# Designing a minibinder for a Pseudoalteromonas immunity-domain protein

The target is an immunity MXAN-0049 domain-containing protein from Pseudoalteromonas luteoviolacea, possibly just one domain of it.

Target sequence: MLYNMCLSEDCLGLSLKARDKLRYVSENFIVGKSVCNPPILELVKSSQQAESGGDFYAFLPHGFMVNEKVKETLSPLINNCGQWIPMKLGNETLFFFNITSLLDVLNDEQTEFETFEGFVVGIKKYVFINYDYSTYPVFRLQGNYGNFPIVTDRFKEFVEKQGLSGIKFKVL

Starting binder, 67 residues: SREKEQVIALLIYELRKEAGYSDEEGRAMWNSFKKYSKDELLDVIEDYEDVLDESIVIELLSMAIQA

Co-folded model of the target and the binder:
Amino acid sequence: MLYNMCLSEDCLGLSLKARDKLRYVSENFIVGKSVCNPPILELVKSSQQAESGGDFYAFLPHGFMVNEKVKETLSPLINNCGQWIPMKLGNETLFFFNITSLLDVLNDEQTEFETFEGFVVGIKKYVFINYDYSTYPVFRLQGNYGNFPIVTDRFKEFVEKQGLSGIKFKVL
Amino acid sequence: SREKEQVIALLIYELRKEAGYSDEEGRAMWNSFKKYSKDELLDVIEDYEDVLDESIVIELLSMAIQA
Repeated sequence: MLYNMCLSEDCLGLSLKARDKLRYVSENFIVGKSVCNPPILELVKSSQQAESGGDFYAFLPHGFMVNEKVKETLSPLINNCGQWIPMKLGNETLFFFNITSLLDVLNDEQTEFETFEGFVVGIKKYVFINYDYSTYPVFRLQGNYGNFPIVTDRFKEFVEKQGLSGIKFKVL
Repeated sequence: SREKEQVIALLIYELRKEAGYSDEEGRAMWNSFKKYSKDELLDVIEDYEDVLDESIVIELLSMAIQA
């Protein structure tokens, strides 16, 4: 089973403090490549009255944001799937996981796409090819479909066994 | 370019979802945005941050920069 890793409604939402960093983030932190010596960007709370920060935070959906304890807990499982990028929320350091495991595993013939002017703008139904998904417990789809983390049963079970909060898993 | 047109298509799709533009309005935006340079498209995407979620703006900017 593959899952879309979604944020729970009680997750604290974050956004960039400096609006002039928007293009830098767009160019560097979500393109699926490791960033050499990334600057430490500052965040601010952007969302509702989330009362607990939990273990996961809402930032860019292309990856996930965690506290340092969760980063250390997840790292042995996901080392080969991406890069941790430190960021600041006030005096606290948080870590964004920049997913670099981009897989071309969508069955284009059986997947149901949404189109506009002859271009794909969304997916109504995902169909995946046969692949050894144990290689990358966390990945993104290659191409313009890769705007969220896809995770395996092993990742989901690990997170649930650890009692981590702030995320949900939606079957794809 | 085809990559630029992909970005425009997704931008209009997201704007129609958030602002409820009609099919005719979407088509008019398509015909207008196709004329923009890459730099003009980046500026337009940023101007819509009051309508679109920041994450959607960042995705569109990323695609436009790569285009």

The site includes a target helix bearing R19, L22, R23 and S26, loop residues F59 to H62, and a strand-and-loop stretch from E114 to G122. All structures and binding outcomes here are computed, not measured. Each candidate edits the parent, the best binder so far. Residue numbers refer to the binder unless marked as the target's.

## Contacts across the site

E5 rests against target F119, while Q66 grazes target V31. What is your call on E5->S + Q66->A: keep, cut or indifferent?

Prediction: Indifferent; binding is flat, and the parent stays. S5 still meets target F119 and A66 has no steady contact, so neither original side chain seems essential.

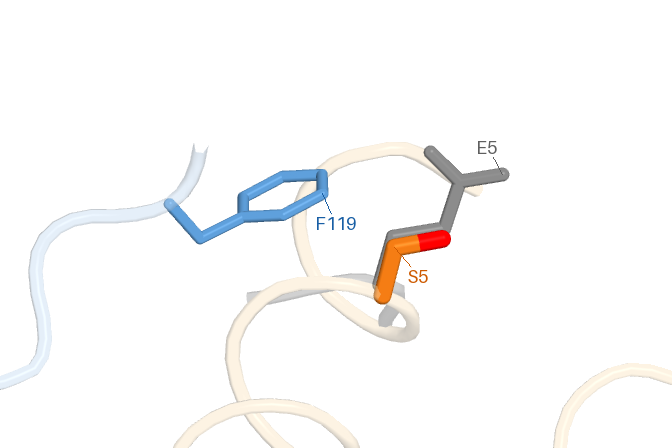
E5->S beside target F119, with the old side chain gray, the new one orange and target residues blue. Dashes in these pictures mark polar contacts in a single prediction; a bond that most other predictions lack is treated as absent in the text.

R2 lies against target F119, L10 meets target V121, and D43 forms a salt bridge with target R23. Would R2->L + L10->W + D43->E bind better or worse than the parent?

Prediction: Worse. L2 retains its contact, but W10 only skims target V121 and N147, E43 loses the bridge, and W30 leaves target E117. A poorly fitting tryptophan or the lost charge pair could be responsible.

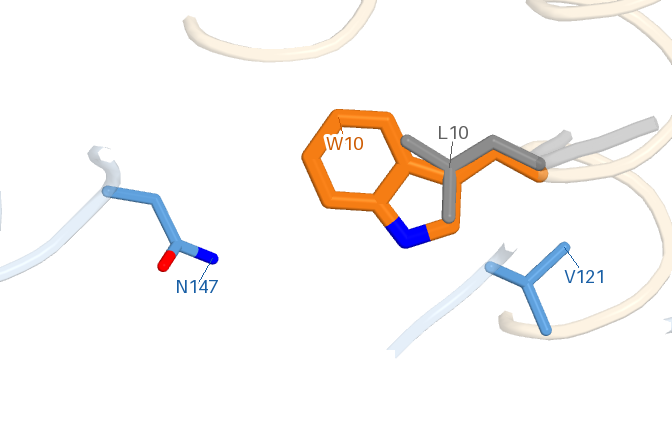
L10->W with target V121 and N147.

Q6 touches target F119 and hydrogen-bonds to target N144 and the V120 backbone. I58 nestles among target L22, V25, S26, I30 and L60, and L61 meets target L22. Which way does Q6->G + I58->T + L61->I push binding?

Prediction: Downward. G6 loses both hydrogen bonds. T58 keeps a backbone bond to target S26 but packs only against target L22, while I61 adds target R23 and S26. Lost hydrogen bonds and thinner hydrophobic packing are both plausible causes.

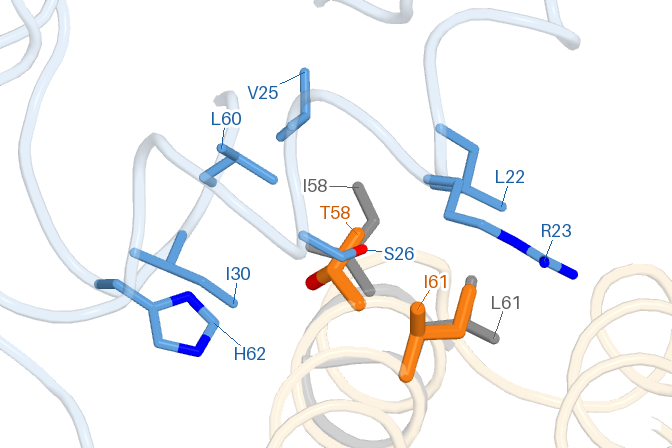
I58->T + L61->I with target L22, R23, V25, S26, I30 and L60.

S55, in helix 4, sits against target P61. Does S55->G outperform the parent?

Prediction: Yes, and it becomes the parent. G55 only brushes target L60, P61 and H62. Removing the side chain may let the helix settle more comfortably against this loop.

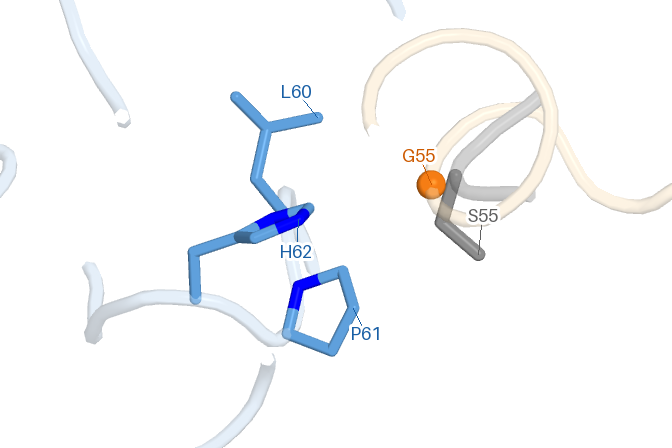
S55->G beside target L60, P61 and H62.

## The target's strand-and-loop edge

In this parent, Q6 touches target F119 and hydrogen-bonds to the target V120 backbone. How does Q6->F fare?

Prediction: It fares far worse. F6 contacts target F119 and N144, but its ring cannot make the hydrogen bond and probably leaves a backbone polar group unsatisfied.

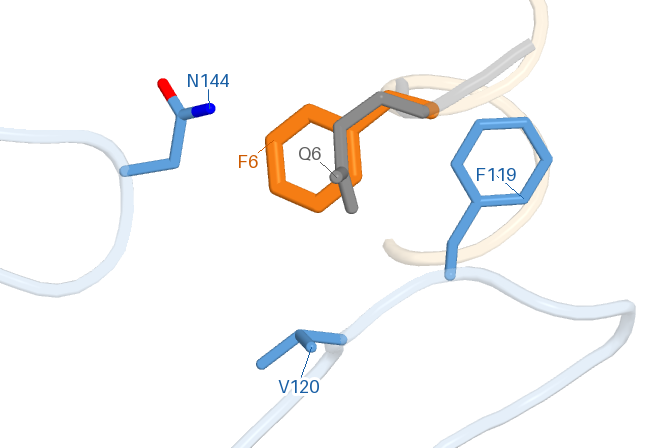
Q6->F with target F119, V120 and N144.

R27, in helix 2, forms a salt bridge with target E117. Keep, cut or indifferent on R27->K?

Prediction: Indifferent; binding holds level, and the parent stays. K27 lies against target E117 and preserves the bridge, suggesting that either positive side chain serves.

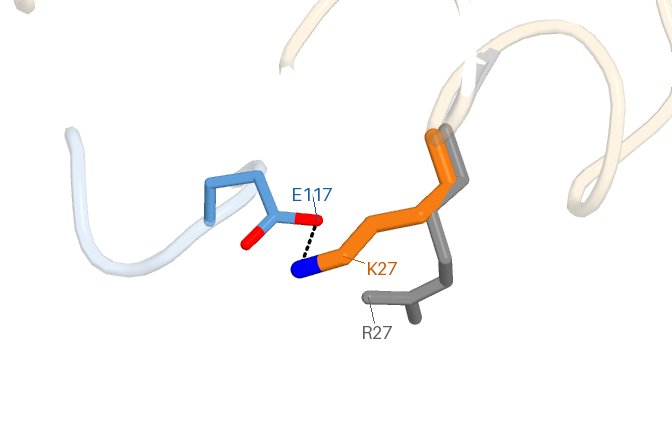
R27->K beside target E117.

Consider Q6 again, with its bond to the target V120 backbone. Would Q6->N bind better or worse?

Prediction: Worse. N6 still touches target F119, but the bond is gone. Asparagine offers the same amide on a chain one carbon shorter, apparently too short to reach.

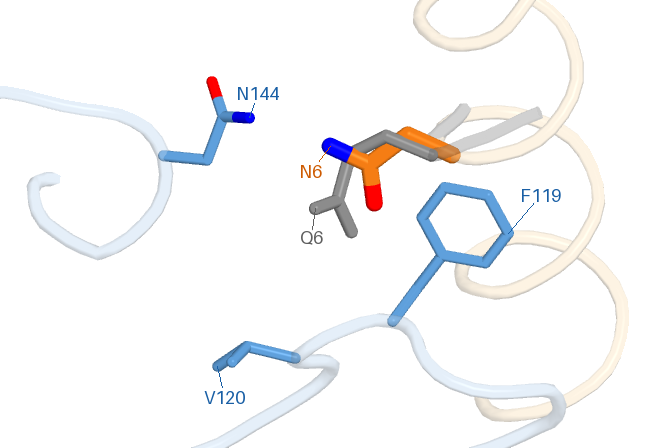
Q6->N with target F119, V120 and N144.

## The target helix and nearby loop

L42, in helix 3, leans on target R23. In which direction does L42->D move binding?

Prediction: Nowhere; it stays put, as does the parent. D42 forms a salt bridge with target R23, which may simply offset the lost nonpolar contact.

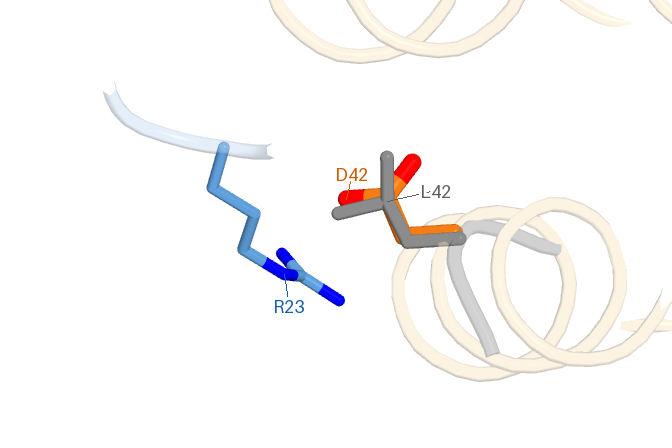
L42->D beside target R23.

E5 meets target F119, E46 lies along target R23 in a salt bridge, and G55 skims the target loop at P61. Does E5->P + E46->I + G55->A outperform the parent?

Prediction: No, it underperforms by a wide margin. P5 keeps its contact and A55 meets target P61, but I46 has no steady partner, and D43 also loses its bridge to target R23. The missing bridges, helix strain from proline and crowding at 55 could each contribute.

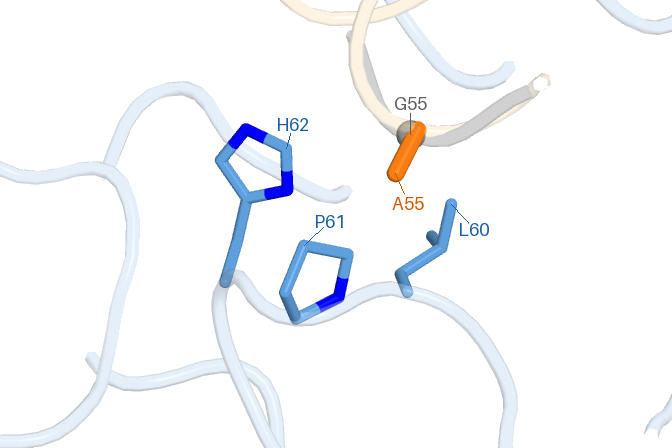
G55->A beside target L60, P61 and H62.

E54 touches target S15 and L22 and pairs with target R19. G55 lies near target P61, while S62 meets target I30 and hydrogen-bonds to the target S26 backbone. How does E54->Y + G55->Y + S62->Q compare with the parent?

Prediction: It fares far worse. Y54 spreads to target L16, F59 and L60, bonding to the L16 backbone; Y55 meets target P61; and Q62 reaches target V31. Yet the bridge from 54 and the hydrogen bond from 62 disappear. The added bulk seems a poor trade for those polar links.

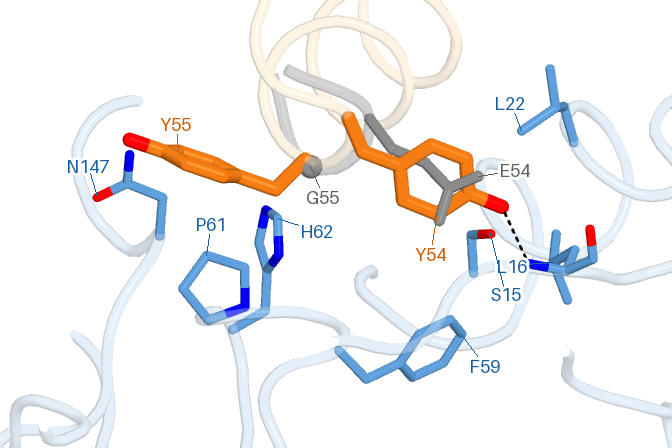
E54->Y + G55->Y with target S15, L16, L22, F59, P61 and H62.

## Helices 1 and 2 of the binder

R27 still pairs with target E117. What is the call on R27->P?

Prediction: Cut; binding worsens. P27 makes no steady contact, although Y13 and R16 now reach target F116. Proline removes the charge and may also distort helix 2.

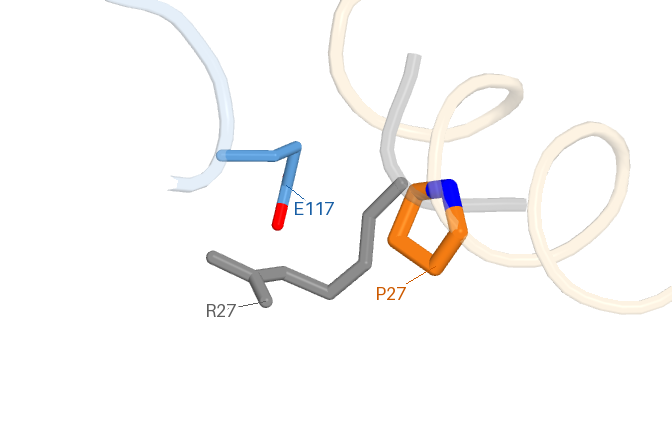
R27->P with target E117.

R2 only grazes target F119 in this parent. Would R2->W bind better or worse?

Prediction: Neither; it is about the same, and the parent stays. W2 rests on target G143 and N144, a peripheral contact that apparently adds little.

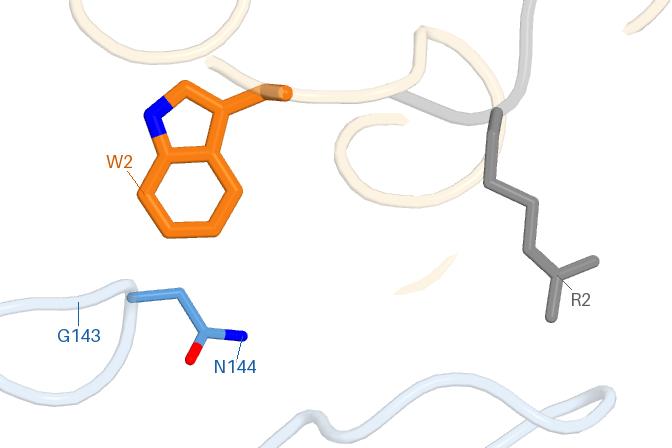
R2->W near target G143 and N144, with the old binder laid onto the new pose.

I12 touches target F116, R27 bridges to target E117, and W30 lies against target E117 and F119. Which way does I12->V + R27->K + W30->F push binding?

Prediction: Upward, and all three edits carry forward. V12 keeps its contact, K27 touches target E117 without a salt bridge, and F30 adds target F116. The smaller ring may fit the two target phenylalanines better. Since R27->K alone is neutral, the other edits are likelier contributors, though neither is isolated.

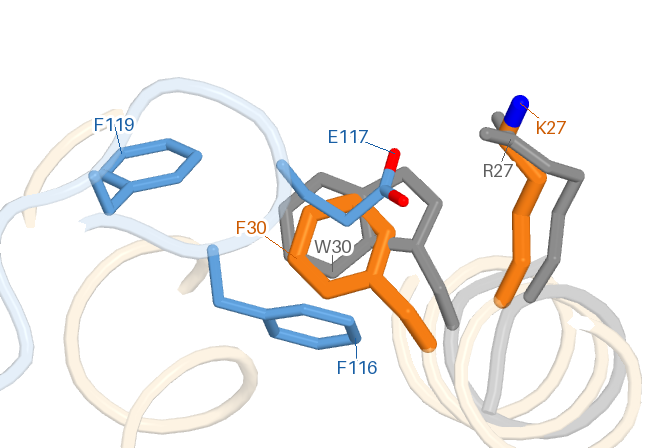
W30->F + R27->K with target F116, E117 and F119.

## Around the target's arginines

E49 and E54 both form salt bridges with target R19, and E54 also touches target S15 and L22. Does E49->A + E54->D outperform the parent?

Prediction: No, it underperforms. A49 has no steady contact, and D54 only brushes target S15. Both bridges vanish, suggesting that reach matters as well as charge.

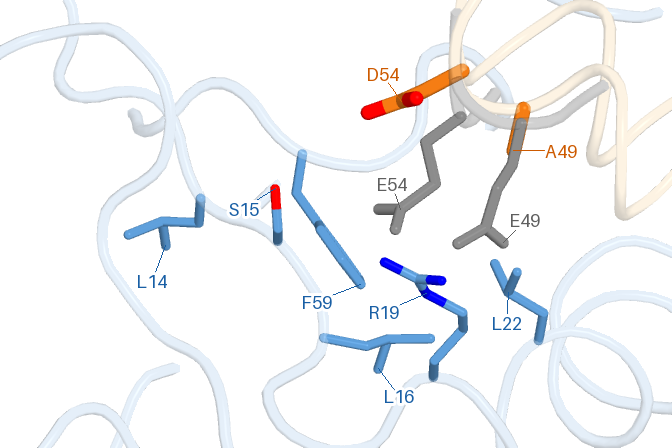
E49->A + E54->D with target S15, L16, R19 and L22.

E46 lies along target R23 and pairs with its charge. How does E46->M fare?

Prediction: It fares worse. M46 touches target L22 instead, while E54 loses target S15 and L61 loses target L22. As with isoleucine here, a nonpolar side chain probably cannot replace the salt bridge.

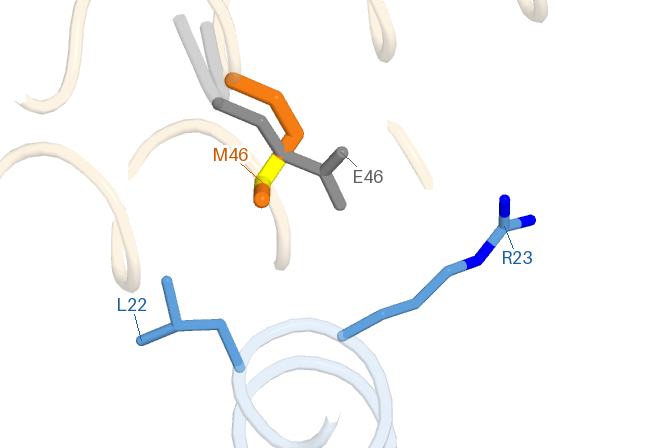
E46->M with target L22 and R23.

## Facing the target strands

L10 and Y13 both touch target V121, and Y13 also lies against target E114 and hydrogen-bonds to it. Keep, cut or indifferent on L10->N + Y13->K?

Prediction: Keep; binding improves, and this becomes the parent. Both new residues still meet target V121. K13 adds a bond to that residue's backbone and a salt bridge with target E114, while E54 gains target L16. Lysine's two polar links offer a plausible explanation, but N10 may share the credit.

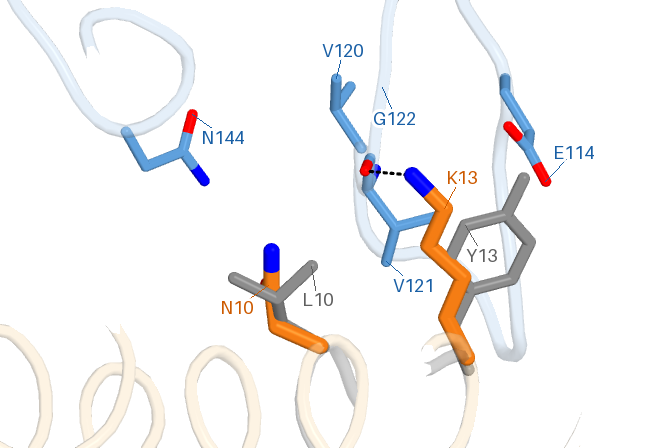
L10->N + Y13->K with target E114, V120, V121 and G122.

## What this target wants

The best design carries L10->N + I12->V + Y13->K + R27->K + W30->F + S55->G and is predicted to bind far better than the start.

Final sequence: SREKEQVIANLVKELRKEAGYSDEEGKAMFNSFKKYSKDELLDVIEDYEDVLDEGIVIELLSMAIQA

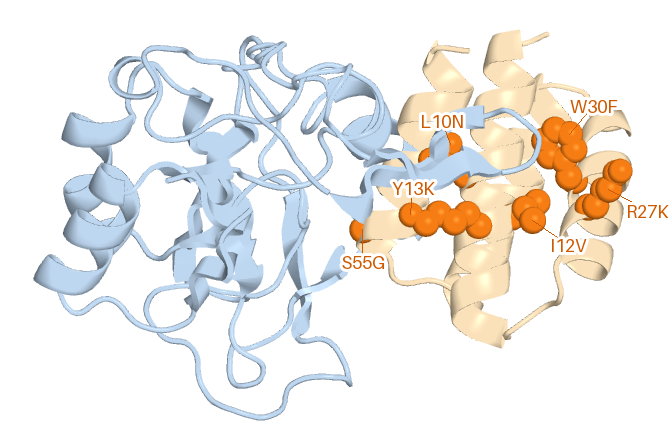
The final complex, with the target pale blue, the binder pale orange and side chains that differ from the start as orange spheres.

Along the target's strands, the predictions favor polar side chains long enough to reach the backbone: Q6 for target V120, and K13 for target V121 and the nearby E114. Beside them, A9, V12 and F30 provide a compact nonpolar surface for target F116 and F119. Position 27 accepts arginine or lysine, while positions 2 and 42 tolerate quite different chemistry.

At the target helix, the favored design sets acids against arginines: D43 and E46 for target R23, and D47 and E49 for target R19. It retains E54 against target S15, L16 and L22, hydrophobic I58 and L61 around target L22, and S62 bonded to the target S26 backbone. Glycine suits position 55, beside target P61.

The predictions argue against a shorter or aromatic residue at 6, proline at 27 and a nonpolar residue at 46. With less certainty, because the edits come in groups, they also disfavor stripping the acids around target R19, shrinking I58 and adding bulk at 54 and 55.